Redesigning a minibinder against a SinR family protein, change by change

The target is a SinR family protein from the Patescibacteria group, possibly one domain of it.

Target sequence: MKTYLISYDLIKPETSPEYTRLINLIKTAKFWAKPLESVWLIKSPLGSMEILNQLRTAMDSNDKILVIEITNNWASLNLPQQVTEWMKQGL
Starting binder, 90 residues: NEEARRIKNYLRSRARELARGAEELIRELKSGPEPEVGKPEEAEANLFIAIFLALDELEEAIERGDEERIRRLISNTILYINMVLARLAQ

Co-folded model of the target and the binder:
């Protein structure tokens, strides 16, 4: 299992109905957390390119997305308590 | 072709049943505040919702005759089916 940070910059607001499929695809990961607006953490056995290929099916051609593997060296300020507890269990 | 049409109809029927059940469960879980972390038991339901949404969009693209969008949605739906198959192999 690897931990990834997913960050995107969408042409339309994230709440737009066009992005409902994208959000459901991210939530297909059994373990995910949402630390910030437009930022997700997931745990997945897949490589970053395979995750990207899945998520891009629900994105506009002009949307931007980054999928990057992260380690257990983190710090935070004012994140939701559920998220920091999730991160403390191990990245 | 007949094989592709039959597979589409089967997947559509199955996806609607599972998405309906998943939507009811998600509605019950969303009676509280929006969650900031996921629950493992919801992962499969979210995949079937994604399949249902893709098939619904595909039906609309077919009605409009949008051939490029039809091709993309078929390809995307096949990818999601492969994700389902990978989970069944575990």
């Amino acid at each position: 299992m690897k931990t990834y940070l997913i960050s995107y910059d969408l042409i339309k607001p994230e709440t737009s109905p066009e992005y409902t499929r994208l959000i459901n695809l991210i939530k297909t990961a059994k373990f995910w957390a949402k630390p910030l607006e437009s930022v997700w953490l997931i745990k997945s056995p897949l490589g970053s390119m395979e995750i990207l290929n899945q998520l891009r099916t629900a994105m506009d051609s002009n949307d931007k997305i980054l999928v990057i593997e992260i380690t257990n060296n983190w710090a935070s300020l004012n994140l939701p308590q559920q998220v920091t507890e999730w991160m403390k269990q191990g990245l | 072709n007949e094989e592709a049409r039959r597979i589409k109809n089967y997947l559509r029927s199955r996806a609607r049943e599972l998405a309906r059940g998943a939507e009811e469960l998600i509605r019950e879980l969303k009676s509280g505040p929006e969650p900031e972390v996921g629950k493992p038991e919801e992962a499969e339901a979210n995949l079937f919702i994604a399949i249902f949404l893709a098939l619904d969009e595909l039906e609309e693209a077919i009605e409009r005759g949008d051939e490029e969008r039809i091709r993309r949605l078929i390809s995307n739906t096949i990818l999601y089916i492969n994700m389902v198959l990978a989970r069944l192999a575990q």

Every structure and every binding effect described here is computed from structure-based predictions; none has been measured.

Trial 1. The changes are N46K/M83L, both on binder helices: 46 on helix 3, 83 on helix 4. Together they are predicted to impair binding severely compared with the running best, here called the template, which stays as it was. In the template, N46 hydrogen-bonds to the backbone of target K27 and M83 rests against target Q54. The double variant gives no reliable predicted complex. Lysine would bring a positive charge towards K27, a plausible source of repulsion, but M83L may share the blame.

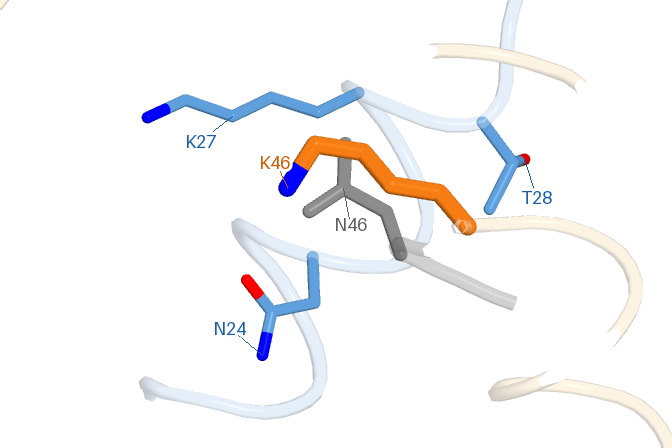
N46K beside target N24, K27 and T28, with the old side chain in gray, the new one in orange and the target's residues in blue. In every panel, a dashed line is a polar contact in that particular model; the text follows the consensus of the predictions, so the two can differ.

Trial 2. The change is Y80Q, on helix 4. It is predicted to leave binding about the same, so the template keeps its tyrosine. Y80 hydrogen-bonds to target R21 and T57 and also lies against L25; Q80 keeps only the L25 contact. On contacts alone a loss would be expected, so they don't explain this neutral result.

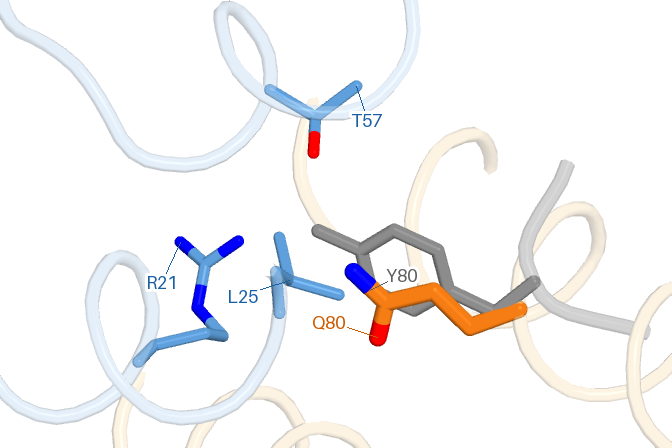
Y80Q, with target R21, L25 and T57.

Trial 3. The change is N46S, on helix 3. It is predicted to improve binding, and S46 is carried forward into the template. The hydrogen bond from N46 to the backbone of target K27 disappears, yet serine still touches K27 and now also meets N24. A likely reason is size: serine is smaller than asparagine but still polar, which may suit this polar patch better.

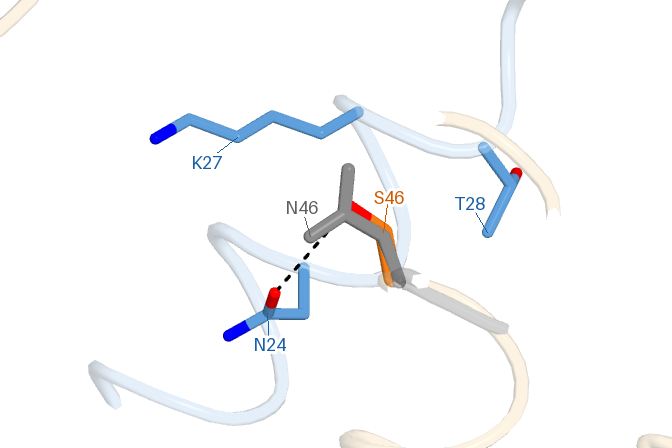
N46S, with target N24, K27 and T28.

Trial 4. The changes are G38W/R69N, the first in the loop before helix 3, the second on helix 4. The pair strongly underperforms the template in silico and is dropped. G38 shares a backbone-to-backbone hydrogen bond with target W32, and W38 keeps it while also touching K30, F31 and W32. However, P40 loses both K30 and F31, and A43 loses K30. The bulky tryptophan probably displaces these neighbors. Residue 69 has no steady target contact before or after, though its part isn't tested separately.

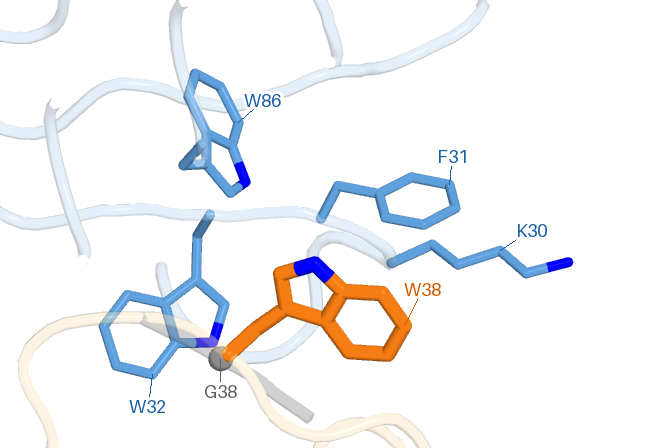
G38W, with target K30, F31, W32 and W86.

Trial 5. The changes are A43D/A54L, both on helix 3. They are predicted to impair binding by a wide margin, and the template stands. A43 sits against target T28 and K30, while A54 only grazes R21. With both changes, the prediction no longer settles on a dependable complex. Each new side chain is larger than alanine, so crowding is possible, but the two effects can't be separated.

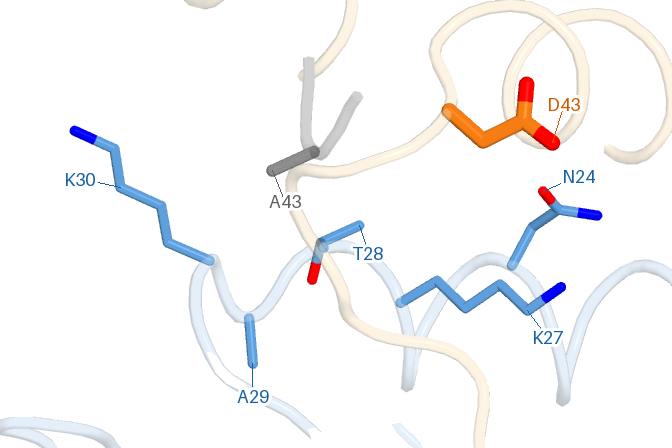
A43D laid onto the earlier design's pose, with target N24, K27, T28, A29 and K30.

Trial 6. The changes are A43H/L47Y, one helical turn apart on helix 3. This pair underperforms the template in silico, which therefore remains in place. H43 keeps the contacts with target T28 and K30 and adds a hydrogen bond to the backbone of T28; Y47 still touches T28, as L47 did. On helix 4, though, L79 loses Q54 and R87 loses its hydrogen bond to the backbone of T28. Two larger side chains may shift the binder slightly, trading distant contacts for local ones.

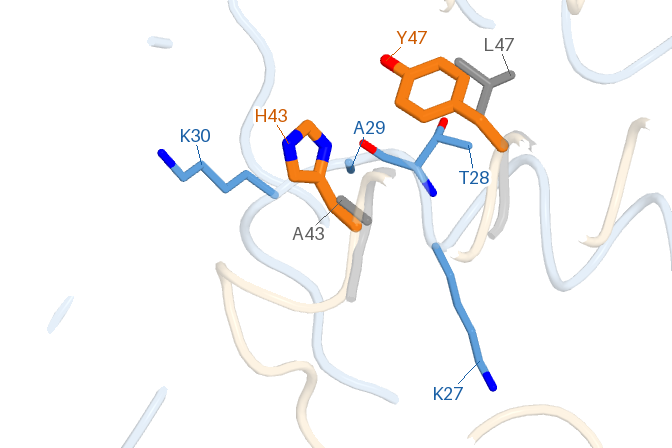
A43H and L47Y, with target K27, T28, A29 and K30.

Trial 7. The changes are P40F/A50N, at the start and in the middle of helix 3. The prediction is a severe loss of binding, and neither change is kept. P40 touches target K30 and F31, and A50 sits against L25. The variant yields no trustworthy complex, so its new contacts can't be read. Asparagine puts a polar group against the greasy L25, a plausible penalty, but P40F could contribute as well.

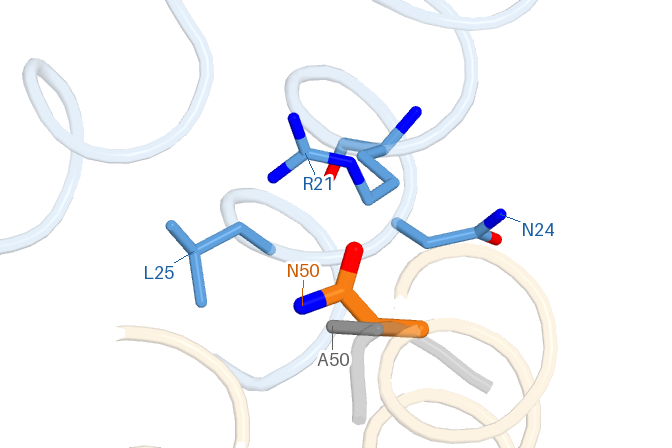
A50N, with target R21, N24 and L25.

Trial 8. The change is P40D, at the start of helix 3. On its own it is predicted to impair binding, so P40 stays in the template. D40 still touches target K30 but no longer F31. Elsewhere, A43 loses K30 and R87 loses its hydrogen bond to the backbone of T28. Aspartate's charge is opposite to that of K30, but this apparently doesn't make up for losing a nonpolar partner for aromatic F31.

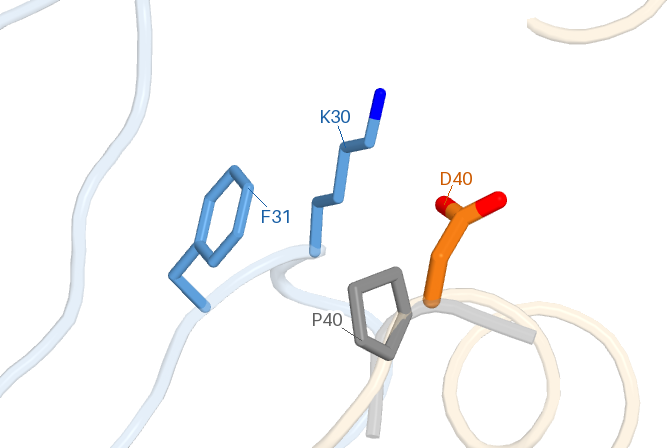
P40D, with target K30 and F31.

Trial 9. The changes are K39F/E57A, in the loop before helix 3 and on helix 3 itself. Together they are predicted to weaken binding greatly, and the template is unchanged. Residue 39 only skims target K30 either way. E57 forms a salt bridge with R21, whereas A57 has no steady contact. A new hydrogen bond from the backbone of binder E36 to target Q82 doesn't rescue the design. Loss of the charge pair with R21 is the likelier cause, though K39F isn't excluded.

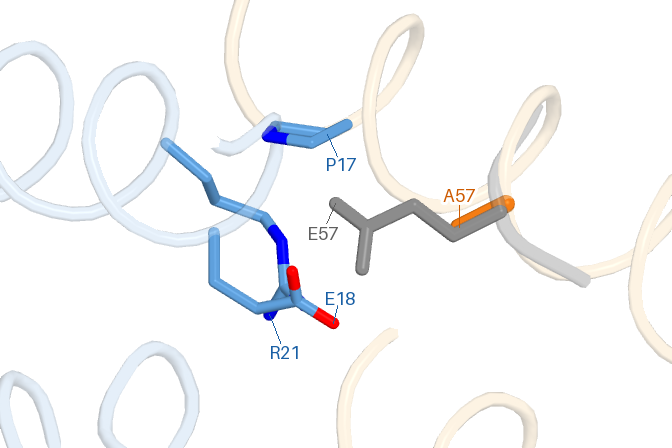
E57A, with target P17, E18 and R21.

Trial 10. The changes are E34R/L53P, in the loop and on helix 3. The pair falls far below the template in silico and goes no further. E34 pairs with target K27 through a salt bridge, and L53 touches T20 and R21; both replacements lose steady contact, and L79 also loses Q54. Two causes are plausible: arginine has the same charge as K27, and proline tends to disrupt a helix. The trial can't divide the damage between them.

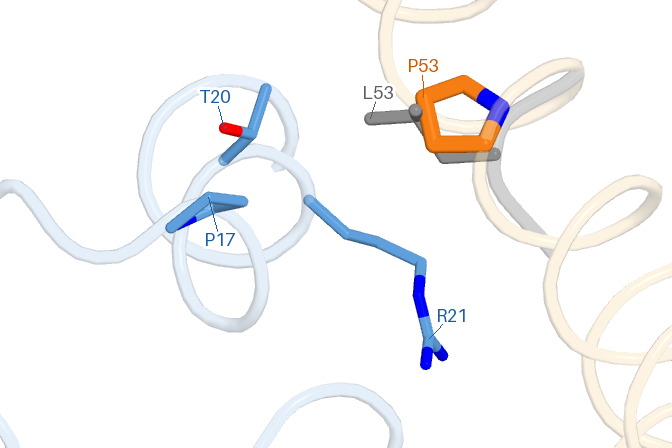
L53P, with target P17, T20 and R21.

Trial 11. The changes are E36N/A43Y, in the loop and on helix 3. They are predicted to impair binding heavily, leaving the template as it was. E36 shares a backbone-to-backbone hydrogen bond with target K34 and lies against P80, while A43 touches T28 and K30. No reliable complex is predicted for the pair. Tyrosine is much larger than alanine and may not fit at 43, but the role of E36N remains open.

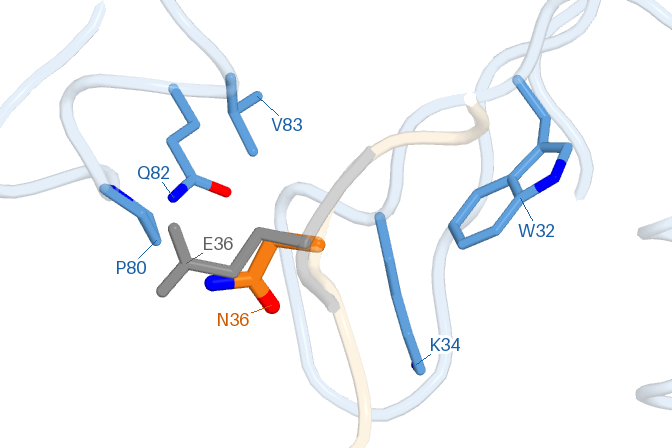
E36N, with target W32, K34, P80, Q82 and V83.

Trial 12. The changes are L73M/N76E, both on helix 4. Together they are predicted to improve binding, and both enter the template. Residue 73 only brushes target R21 before and after. N76 hydrogen-bonds to the backbone of T57; E76 gives that up for a salt bridge with R21 while still touching T57. L79 loses its contact with Q54. The new pairing of opposite charges may help, but this trial alone can't credit either change.

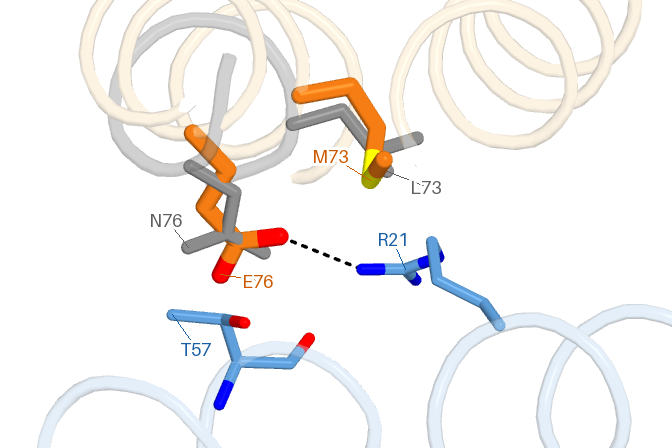
N76E and L73M, with target R21 and T57.

Trial 13. The changes are A43R/I49L, both on helix 3. The pair is predicted to bind far worse than the template, which is retained. A43 touches target T28 and K30, and I49 touches N24; the variant has no dependable predicted complex. Arginine is both large and positively charged, an awkward match for K30, though I49L is untested on its own.

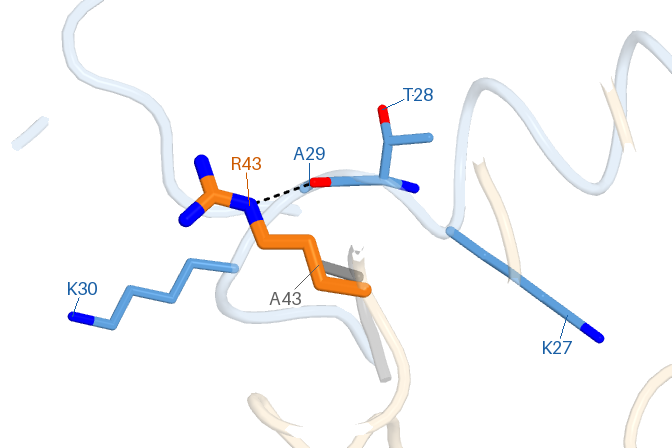
A43R, with target K27, T28, A29 and K30.

Trial 14. The change is G38R, in the loop before helix 3. By itself it is predicted to impair binding drastically, and G38 remains. Glycine's backbone-to-backbone hydrogen bond with target W32 can't be traced in the variant, which gives no reliable complex. A long side chain probably doesn't fit where glycine has none, and its positive charge would also lie near target lysines.

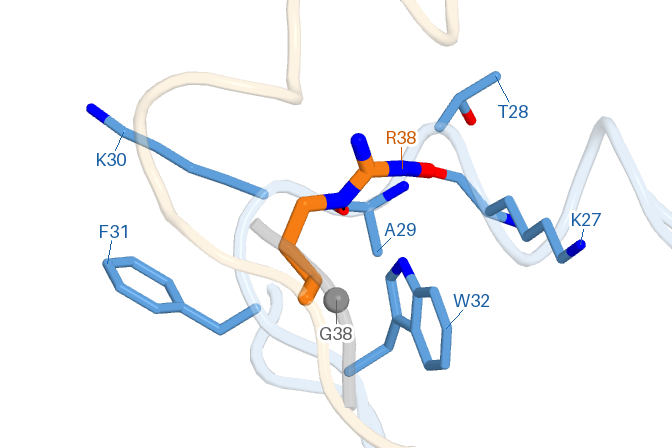
G38R, with target K27, T28, A29, K30, F31 and W32.

Trial 15. The changes are L47Q/E57I, both on helix 3. They greatly underperform the template in silico and are set aside. Q47 still touches target T28, as L47 did. E57 has a salt bridge with R21 despite lying near the like-charged E18; I57 touches P17, E18 and R21 but can't form that bridge. M83 also loses Q54, and R87 loses T28. Swapping charge for grease beside R21 is a plausible cause, with L47Q a possible accomplice.

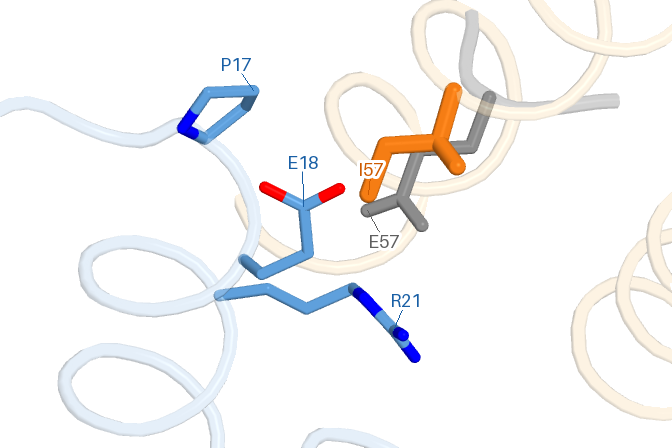
E57I, with target P17, E18 and R21.

Trial 16. The changes are I49H/Y80D, on helices 3 and 4. The predicted effect is a large loss of binding, so the template holds. I49 touches target N24, and Y80 hydrogen-bonds to R21 and T57 while lying against L25. The variant has no trustworthy complex. Aspartate is small and charged, a poor replacement for an aromatic ring beside L25, but I49H may matter too.

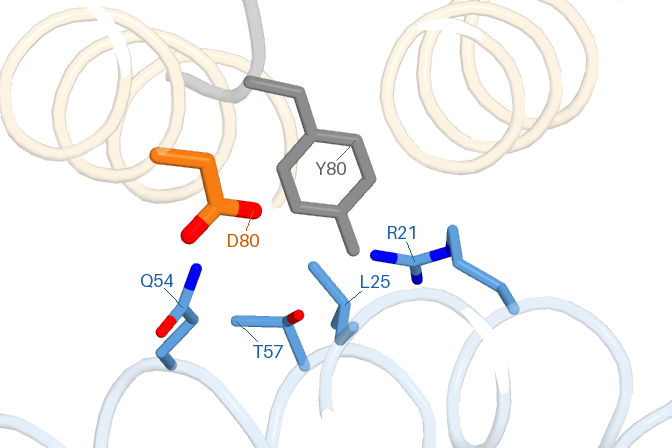
Y80D, with target R21, L25, Q54 and T57.

Trial 17. The change is E76N, on helix 4, returning this position to its starting residue. Alone, it is predicted to impair binding, and E76 stays in the template. The salt bridge with target R21 gives way to a hydrogen bond to the backbone of T57; contact with T57 persists, and L79 regains Q54. The likely cost is the lost charge pair, since asparagine is neutral.

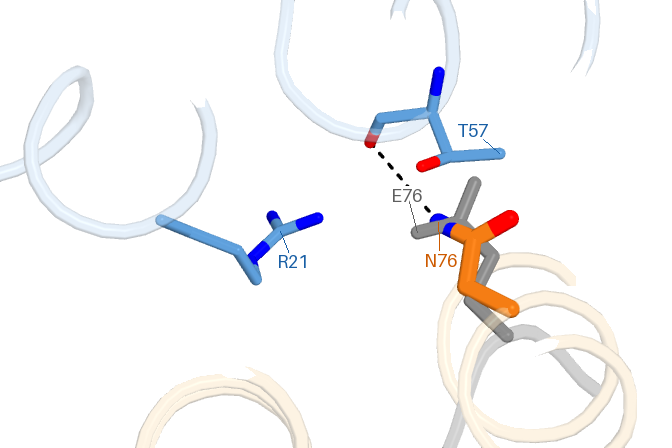
E76N, with target R21 and T57.

Trial 18. The changes are P40Y/A54D, both on helix 3. They are predicted to impair binding severely, and the template is kept. P40 touches target F31 here, while A54 barely reaches R21. No dependable complex emerges for the variant. Tyrosine is aromatic like F31 but much bulkier than proline, so a poor fit is possible; A54D can't be ruled out.

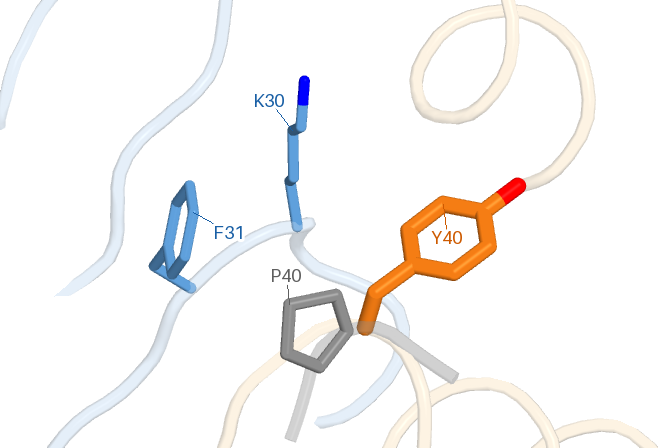
P40Y, with target K30 and F31.

Trial 19. The changes are K8L/E76N, on helix 1 and helix 4. The pair is predicted to improve binding and is carried forward. N76 again exchanges the salt bridge with target R21 for a hydrogen bond to the backbone of T57, and M73 now rests against R21. Because E76N alone scores as a loss in the same template, the gain points to K8L. Yet residue 8 has no steady target contact before or after, so the contacts don't explain how it helps.

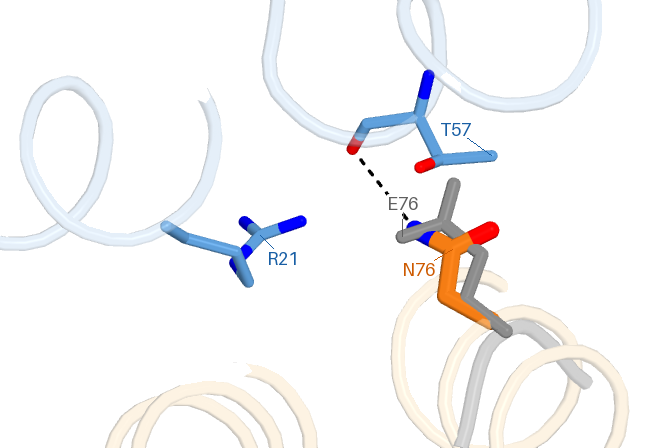
E76N, with target R21 and T57.

The design from trial 19 is the overall best, predicted to bind far better than the start. It differs from the starting binder by K8L, N46S and L73M.

Final binder sequence: NEEARRILNYLRSRARELARGAEELIRELKSGPEPEVGKPEEAEASLFIAIFLALDELEEAIERGDEERIRRMISNTILYINMVLARLAQ

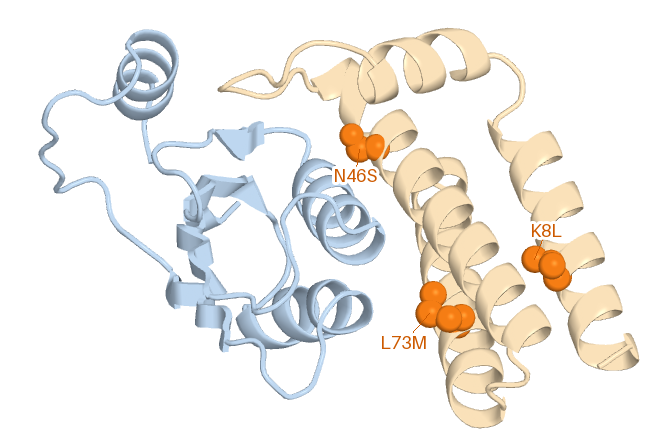
The whole final complex, with the target in pale blue, the binder in pale orange and the side chains that differ from the start as orange spheres.

What does this target want from a binder? The predictions favor a close-fitting loop and helix 3, supported by helix 4. Position 38 should stay glycine: arginine alone is predicted to be very damaging, and tryptophan fares badly in a pair. Position 40 favors proline against target F31; aspartate alone is a loss, and the larger aromatics fail in pairs. Position 43 seems to need small alanine, since four larger replacements all do poorly, though always alongside another change. Position 46 favors small, polar serine near N24 and K27.

Charge matters too. An acidic residue at 57 appears valuable opposite target R21, and one at 34 probably suits K27, but both rest on paired changes. Position 76 can work as glutamate facing R21 or asparagine facing the T57 backbone; which is better seems to depend on the rest of the binder. Position 80 tolerates glutamine, while aspartate there is doubtful. In helix 3, the predictions give reason to avoid proline at 53 and polar asparagine at 50, again without isolating either. Finally, K8L is a reminder that a residue away from the interface can still change the predicted outcome, for reasons the contacts don't reveal.